Minibinder variants against an HPt domain-containing protein

The binder covers a mostly helical surface on an HPt domain-containing protein from Nitrososphaerota. The target's N-terminal helix and a later helical stretch together present a hydrophobic patch with charged and polar residues around its rim. The binder is a helical minibinder of 90 residues.

Target sequence: MSEEFLRVAKKEVSDDISAIGNLLKTCSTDSDVQKTASEIEKHIHKIKGLAPMMGQVEIGEVAALLDTLLKLVVSGRKIDGIYETLCSSFDTMDKKINGLDSDMLSLRSQILQVHKSVLQ

Starting binder sequence: VNIDDIKISKKKRKEVFKRIKRQFKERKGLYDKEDFEELMSALKEFYKELEKVAGGKPLTVKEMKKVAKKIEKMSEGYFITKLFIAVAIN

The predicted pose of the binder on its target:
């Protein structure tokens, strides 16, 4: 019963993480993120809604922070460090969803510190 | 042995809807209120459209997949459809 539930949720979250990775390959700067932010935000928003469903509370919390940042970028705000934050987040979430060593708590703390003027 | 041709009765669809709804409610505390309401609304809208198409009759998995187009603009719409079908055939 819940095995099917978890399998479906995991597949969807994994696909959204992979899509973000592919979008980031077209970027190299914060300015490049500005152009791609709307598409990235769509995937982040889905991860925010789905990750807790599969027991990935830490991924969901990071996705919530990223969704806030990306909505601001989509609205026209320039956020210094957004490219590096997205790349670190992709790498860490990708490891986490695949059962590899990852430090989601350290990532979350780093996002909050780097972007404190925007997230507070 | 084509999964798309499997028929899911009205009774089974109601059972599946209740099971998924309970699973979502058990996880409510993991979500902001707005995010949880969005998820629950997507489930309720999918079930509503499903029963509208069915008219009380069994539906094939193929027919249930077609309902996904009616909710595809909801952010969780395809997840809900895939989840519902997976629970229904197991």
């Amino acid at each position: 019963m819940s095995e099917e539930f978890l399998r479906v949720a995991k597949k969807e979250v994994s696909d959204d993480i992979s899509a973000i990775g592919n979008l980031l390959k077209t970027c190299s700067t914060d300015s490049d993120v500005q152009k791609t932010a709307s598409e990235i935000e769509k995937h982040i928003h889905k991860i925010k809604g789905l990750a807790p469903m599969m027991g990935q509370v830490e991924i969901g919390e990071v996705a919530a922070l990223l969704d806030t940042l990306l909505k601001l970028v989509v609205s026209g705000r320039k956020i210094d460090g957004i490219y590096e934050t997205l790349c670190s987040s992709f790498d860490t979430m990708d490891k986490k969803i695949n059962g590899l060593d990852s430090d989601m708590l350290s990532l979350r703390s780093q996002i909050l510190q780097v972007h404190k003027s925007v997230l507070q | 042995v084509n999964i798309d041709d499997i028929k899911i009765s009205k009774k089974k669809r109601k059972e599946v809807f209740k099971r998924i709804k309970r699973q979502f409610k058990e996880r409510k505390g993991l979500y902001d209120k707005e995010d949880f309401e969005e998820l629950m609304s997507a489930l309720k809208e999918f079930y509503k459209e499903l029963e509208k198409v069915a008219g009380g009759k069994p539906l094939t998995v193929k027919e249930m997949k077609k309902v996904a187009k009616k909710i595809e603009k909801m952010s969780e719409g395809y997840f809900i459809t895939k989840l519902f079908i997976a629970v229904a055939i197991n």

In the starting design, binder helix 1 lies on target F5, P52 and M53, and the following loop and helix 2 reach target H45, K48 and G49. Binder helix 4 covers target F5, V8, A9, E12 and L50. All structures and binding outcomes here are computational estimates, and none has been measured. Mutations are always in the binder, and each variant is built on and compared with the template, the best design so far.

1. After Y31R+L83I, the binder is predicted to hold the target more loosely than the template does. In the template, Y31 hydrogen-bonds to the backbone of target G49 and M53, and L83 rests on target F5 and V8. The variant has no reliable pose, so a penalty for putting charge on this nonpolar patch is only a guess. The template stays.

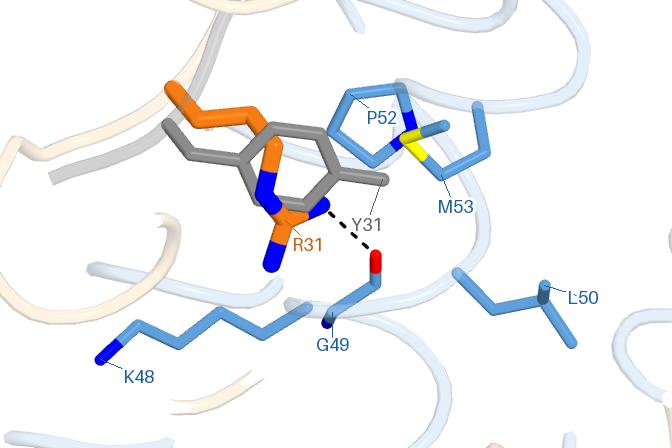
Y31R beside target G49, P52 and M53, with the old side chain gray, the new one orange and target residues blue. Throughout, dashed lines are the polar contacts of just the one model drawn; the text goes by what most predictions agree on, which may be fewer bonds.

2. Judged against the template, Y31E+L83M confers diminished predicted binding. Again the binder cannot be placed with confidence. Both charge signs have now fared poorly at position 31, hinting at a preference for an uncharged side chain, although L83 changes each time too. Neither mutation is kept.

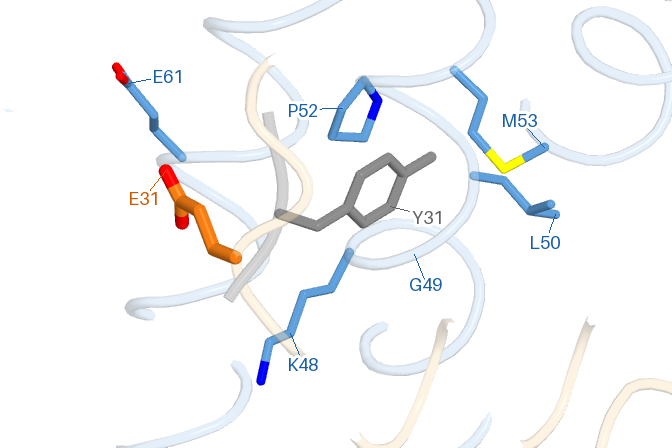
Y31E beside target K48, G49, P52 and M53.

3. The F79M+N90H variant is expected to bind on par with the template. F79 spans target V8, A9, E12 and L50, whereas M79 reaches only the last of these. H90 touches target E4 as N90 does. A new hydrogen bond from binder E76 to target H45 may offset the reduced coverage. The template is unchanged.

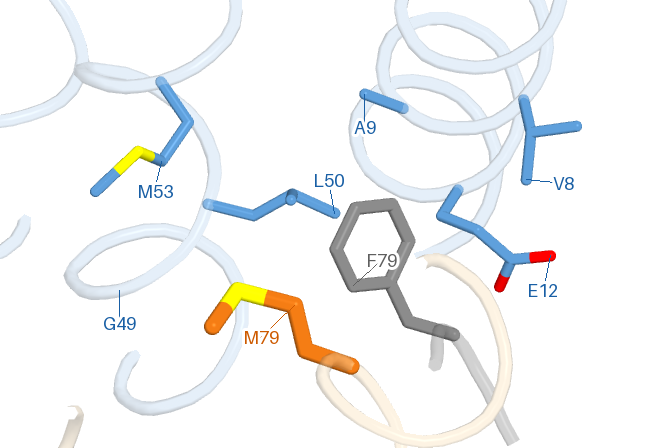
F79M among target V8, A9, E12 and L50.

4. According to the prediction, Y31V+D35L binds about as well as the template. V31 still sits against target G49, P52 and M53, without tyrosine's backbone hydrogen bonds. L35 exchanges a salt bridge to target K48 for packing against target K48 and G49. Nonpolar contact apparently can stand in for these polar links, but the pair is not carried forward.

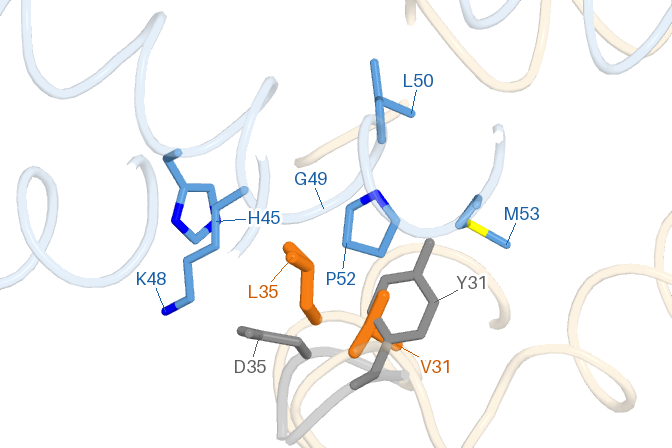
Y31V+D35L near target K48, G49, P52 and M53.

5. I'd call R27F+A86N neutral for predicted binding. F27 gives up arginine's hydrogen bond to the backbone of target M53, keeps packing against target F5 and M53, and adds target M1. N86 settles against target V8, while binder N90 leaves target E4. These exchanges seem to cancel, and the template stays.

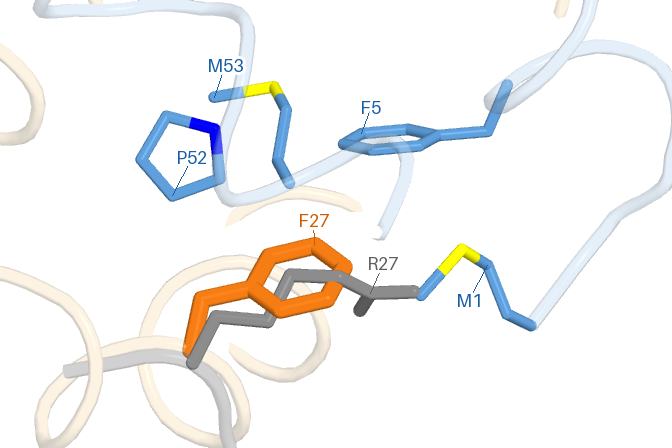
R27F beside target M1, F5 and M53.

6. Against the template, Y78S+V87E wins by a wide margin on predicted binding. Neither original residue has a steady target contact. E87 now lies against target M1, S2 and F5, hydrogen-bonding to both the backbone and side chain of that serine, while S78 only grazes target K46. The pose shifts, and binder I20 takes over target F5 from binder Q23, F24 and R27. A carboxylate suits the hydrogen-bond donors at a helix's start, which may explain the gain, though neither mutation is tested alone. This becomes the template.

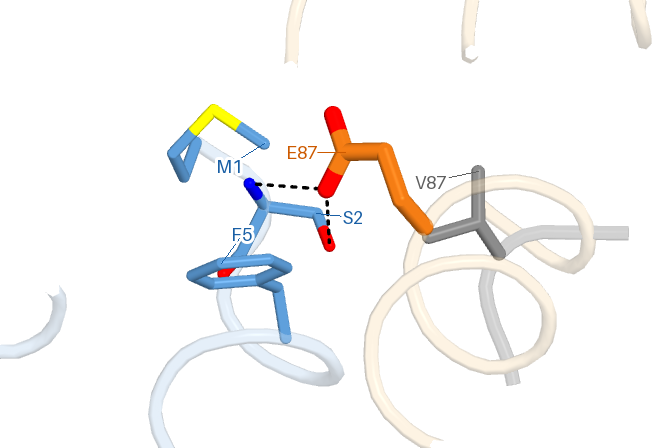
V87E beside target M1, S2 and F5.

7. After Y31W+L83F, the modelled binder holds the target far more loosely than the template does. In the template, L83 nestles among target F5, V8, A9 and L50, and Y31 hydrogen-bonds to the backbone of target G49. A larger side chain may not fit at position 83, but there is no dependable pose to confirm this. Both mutations are dropped.

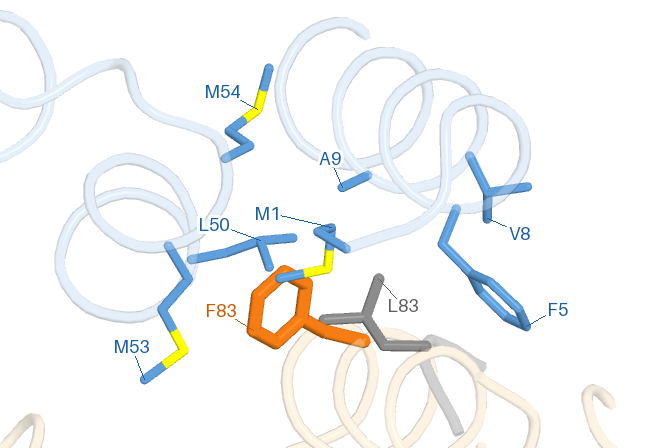
L83F among target F5, V8, A9 and L50.

8. Judged against the template, F24L+E76F confers improved computed binding. E76 only brushes target H45, whereas F76 lies across target H45, K46, G49 and L50. As the pose shifts, position 24 moves from target M53 to target F5. Glycine leaves room on a helix surface, so the ring plausibly fills a shallow hollow, though F24L may also contribute. This becomes the template.

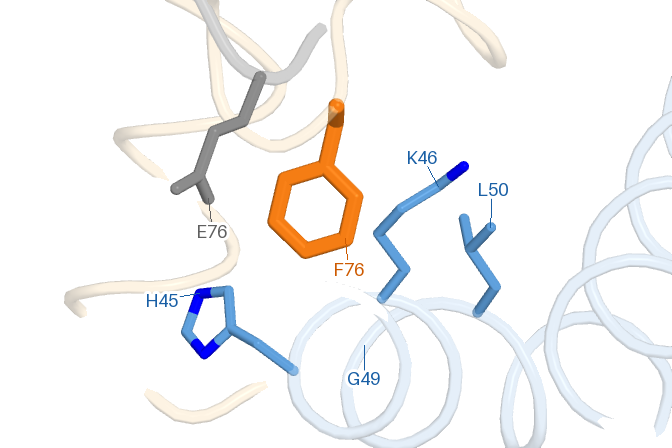
E76F beside target H45, K46, G49 and L50, with the old binder laid onto the new pose.

9. The L24F+E38R variant is expected to bind much more weakly than the template. F24 keeps the contact with target F5, but R38 loses glutamate's hydrogen bond to target H45. Binder F76 also leaves that histidine, and binder D35 loses its salt bridge to target K48. Added positive charge may be unwelcome beside this basic edge. The template stays.

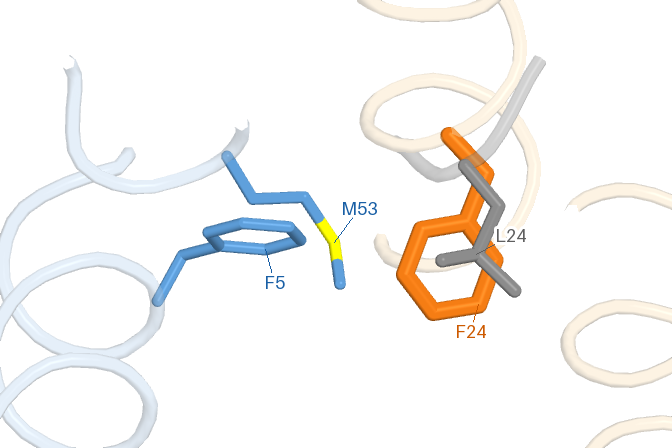
L24F beside target F5 and M53.

10. According to the prediction, Y31W+F79Y binds much like the template. W31 and Y79 add hydrogen bonds to the backbone of target G49 and F5 respectively, and retain most of the old packing. Meanwhile, binder L24 leaves target F5 and binder L83 leaves target V8. Tolerance of W31 here casts suspicion on L83F in variant 7, although the templates differ. Neither mutation is kept.

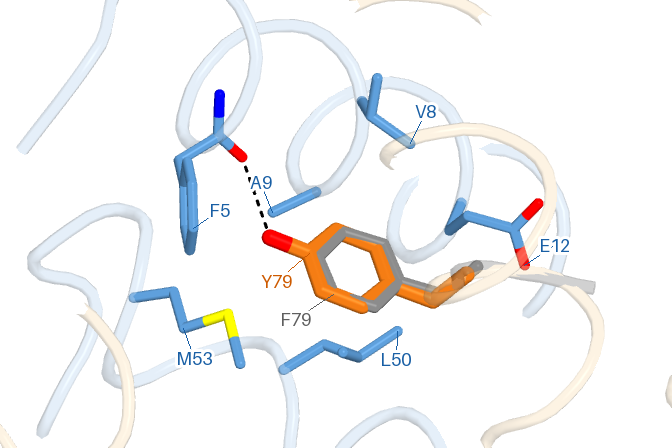
F79Y among target F5, V8, E12 and L50.

11. I'd call F76L+A86Y a loser for predicted binding. L76 keeps target H45 and G49 but trades target K46 and L50 for target K48. Y86 presses against target E4, F5 and V8, where alanine makes little contact. The pose shifts and helix 1 rearranges its contacts, so either the lost ring or the added bulk could be responsible. The template stays.

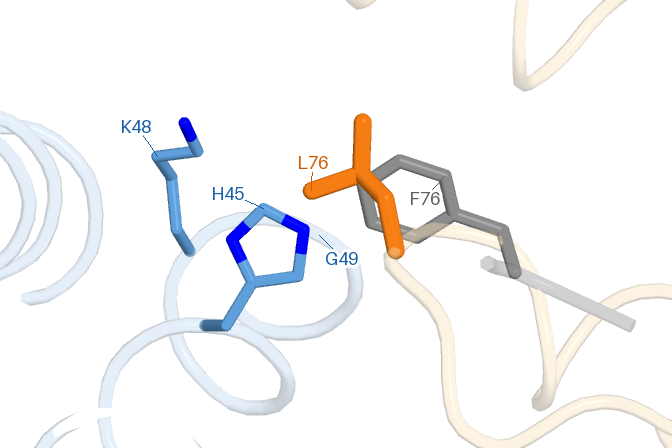
F76L beside target H45, K48 and G49, with the old binder laid onto the new pose.

12. Against the template, F79E+K82H is predicted to win on binding. F79's broad coverage of target F5, V8, A9, E12, L50 and M53 gives way to E79 lying against target K46 and L50. H82 replaces a salt bridge to target E12 with a hydrogen bond and packing. The pose shifts, bringing binder I20, Q23 and L24 onto target F5, M1 and M53 respectively. Local contacts alone do not explain the gain, which may come from this reseating. This becomes the template.

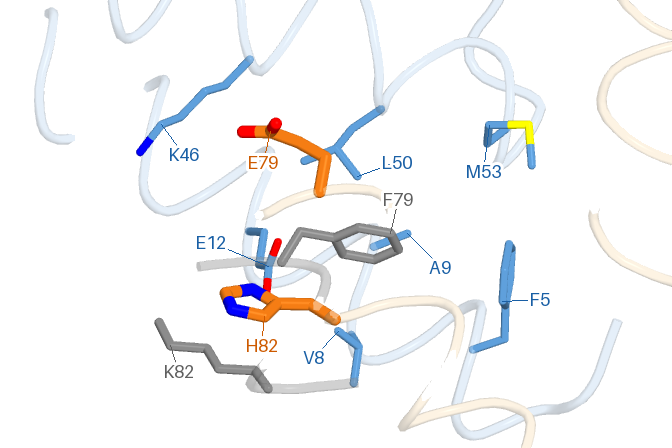
F79E+K82H near target F5, E12, K46 and L50.

13. After D35E+F76G, the binder is computed to hold the target far more loosely than the template does. G76 loses the ring's contacts with target H45 and G49. E35 hydrogen-bonds to target H45 but gives up the salt bridge to target K48, which binder D32 takes over. With that bridge replaced, the missing ring seems the likelier cause. Neither mutation is kept.

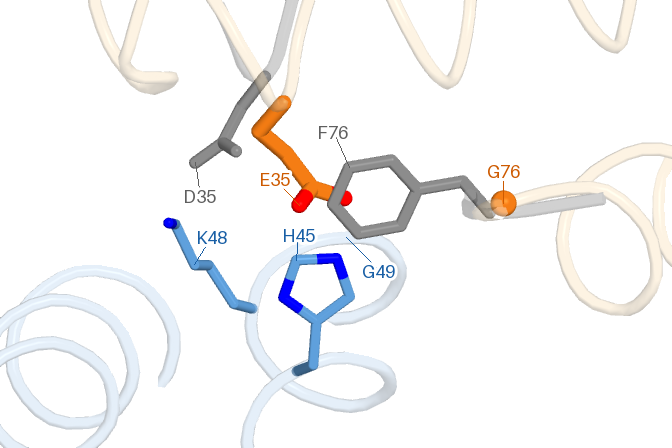
D35E+F76G beside target H45, K48 and G49.

14. Judged against the template, A86V+N90K confers diminished binding in the model. V86 meets target E4 and V8 just as alanine does, and K90 adds target E4 to its contact with target S2. Elsewhere, binder E87 loses packing against target S2, and binder R27 against target M53. The mutated residues' own contacts do not explain the decline. The template stays.

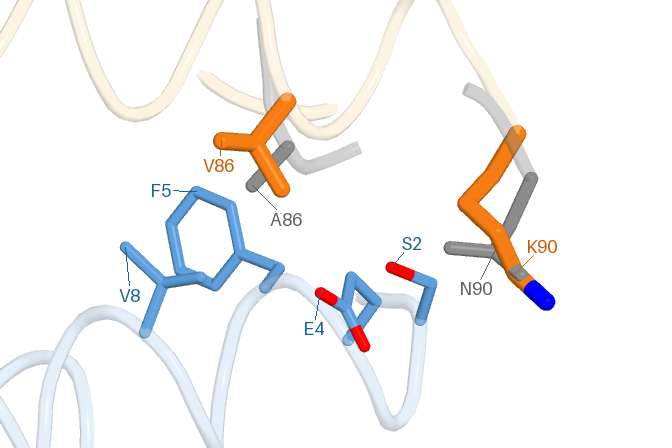
A86V+N90K beside target S2, E4 and V8.

15. The E79F+E87V variant is expected to show weaker binding than the template. F79 regains its broad hydrophobic coverage, but V87 touches only target E4 and loses the hydrogen bonds to target S2. The pose shifts, undoing the helix 1 contacts gained in variant 12. The extra packing apparently cannot repay these changes, and both reversions are dropped.

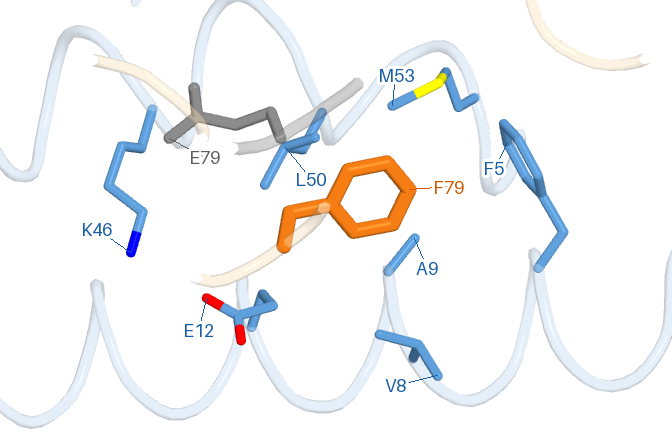
E79F among target F5, V8, K46 and L50.

16. According to the prediction, I20V+L39K binds far worse than the template. In the template, I20 rests on target F5 and L39 lightly touches target G49. The variant yields no trustworthy pose. Shortening I20 could weaken its packing, or K39 could put charge in a sheltered spot, but both ideas are conjecture. The template stays.

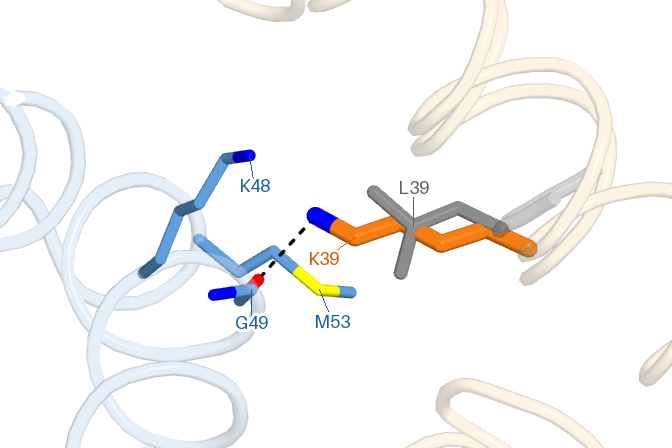
L39K near target K48, G49 and M53.

17. I'd call H82K+A86E a heavy loser for predicted binding. K82 replaces histidine's hydrogen bond to target E12 with a salt bridge. E86 keeps alanine's contacts with target E4 and V8 but brings its negative charge close to that glutamate. Binder I20 also slips off target F5. Crowding or repulsion at position 86 may contribute, as may the loss of histidine. Neither mutation is kept.

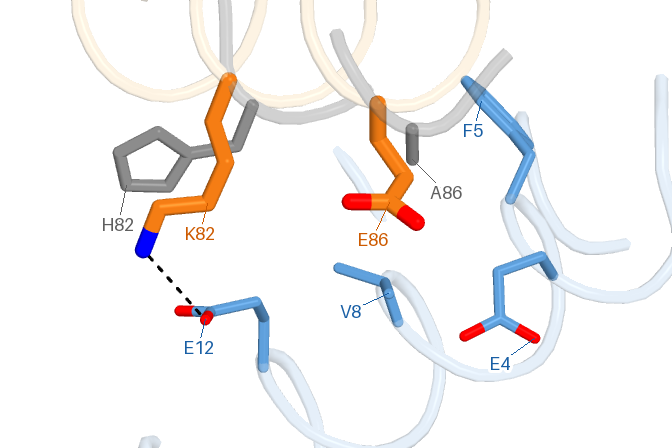
H82K+A86E beside target E4, V8 and E12.

18. Against the template, E87Y+N90M loses badly on modelled binding. Y87 still touches target S2 and F5 but loses the hydrogen bonds to that serine and the contact with target M1. M90 moves from target S2 to target E4. As in variant 15, the result suggests that packing cannot replace glutamate's polar hold, though N90M may share the blame. The template stays.

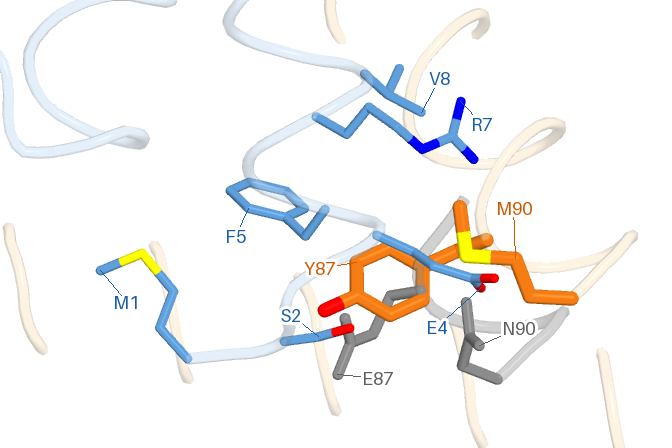
E87Y+N90M beside target M1, S2, E4 and F5.

19. After E79F+A86E, the binder is predicted to hold the target far more loosely than the template does. F79 again spreads over the hydrophobic patch, and helix 1 shifts much as in variant 15. E86 keeps alanine's contacts and this time forms a salt bridge with target R7. Repulsion alone therefore seems an incomplete account of the A86E variants, and size or the altered pose may matter. Neither mutation is kept.

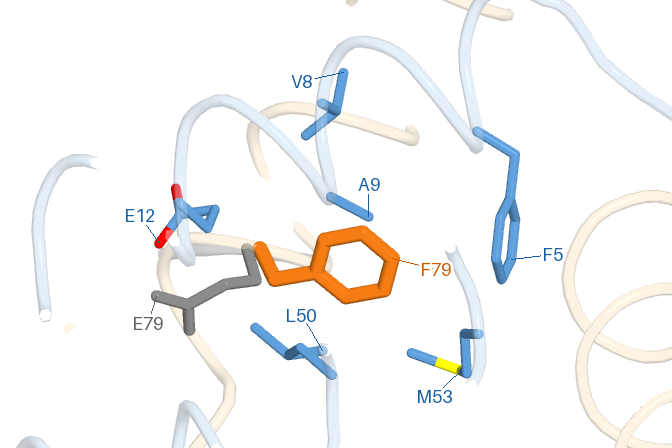
E79F among target F5, V8, L50 and M53, with the old binder laid onto the new pose.

The best design overall is variant 12, which carries F24L+E76F+Y78S+F79E+K82H+V87E. It is predicted to bind far better than the starting design, and its interface is modelled with confidence.

Final binder sequence: VNIDDIKISKKKRKEVFKRIKRQLKERKGLYDKEDFEELMSALKEFYKELEKVAGGKPLTVKEMKKVAKKIEKMSFGSEITHLFIAEAIN

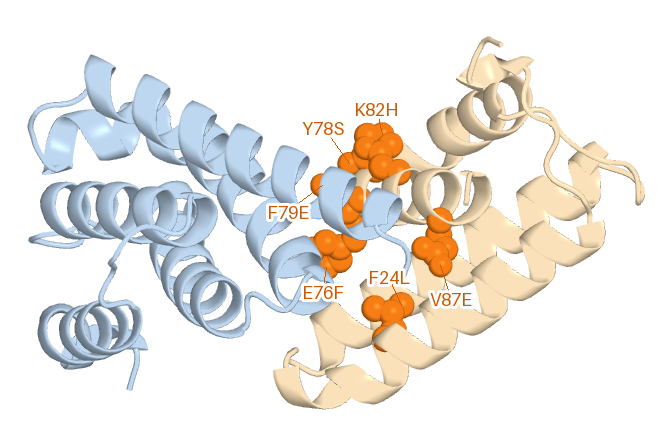
The whole final complex, with the target pale blue, the binder pale orange and the side chains that differ from the start as orange spheres.

Because every variant changes a pair of residues, what this target wants at any one position is an inference. The predictions favor glutamate at binder position 87, hydrogen-bonded to target S2, and phenylalanine at 76, lying over target H45 and G49. Between these sites, they favor aliphatic side chains at binder I20, L24 and L83 to cover target F5, A9, L50 and M53. Binder E79 and H82 together are preferred to phenylalanine and lysine, despite their smaller hydrophobic footprint. An uncharged residue at 31 suits target G49 and P52, and binder D35 pairs with target K48, although leucine is tolerated there alongside V31.

The predictions disfavor variants that put charge at binder position 31, positive charge at 38 or 39, or a ring at 83, as well as those that remove F76 or E87. Once E87 is present, every variant that enlarges A86 is predicted to bind worse, so alanine is the favored choice there.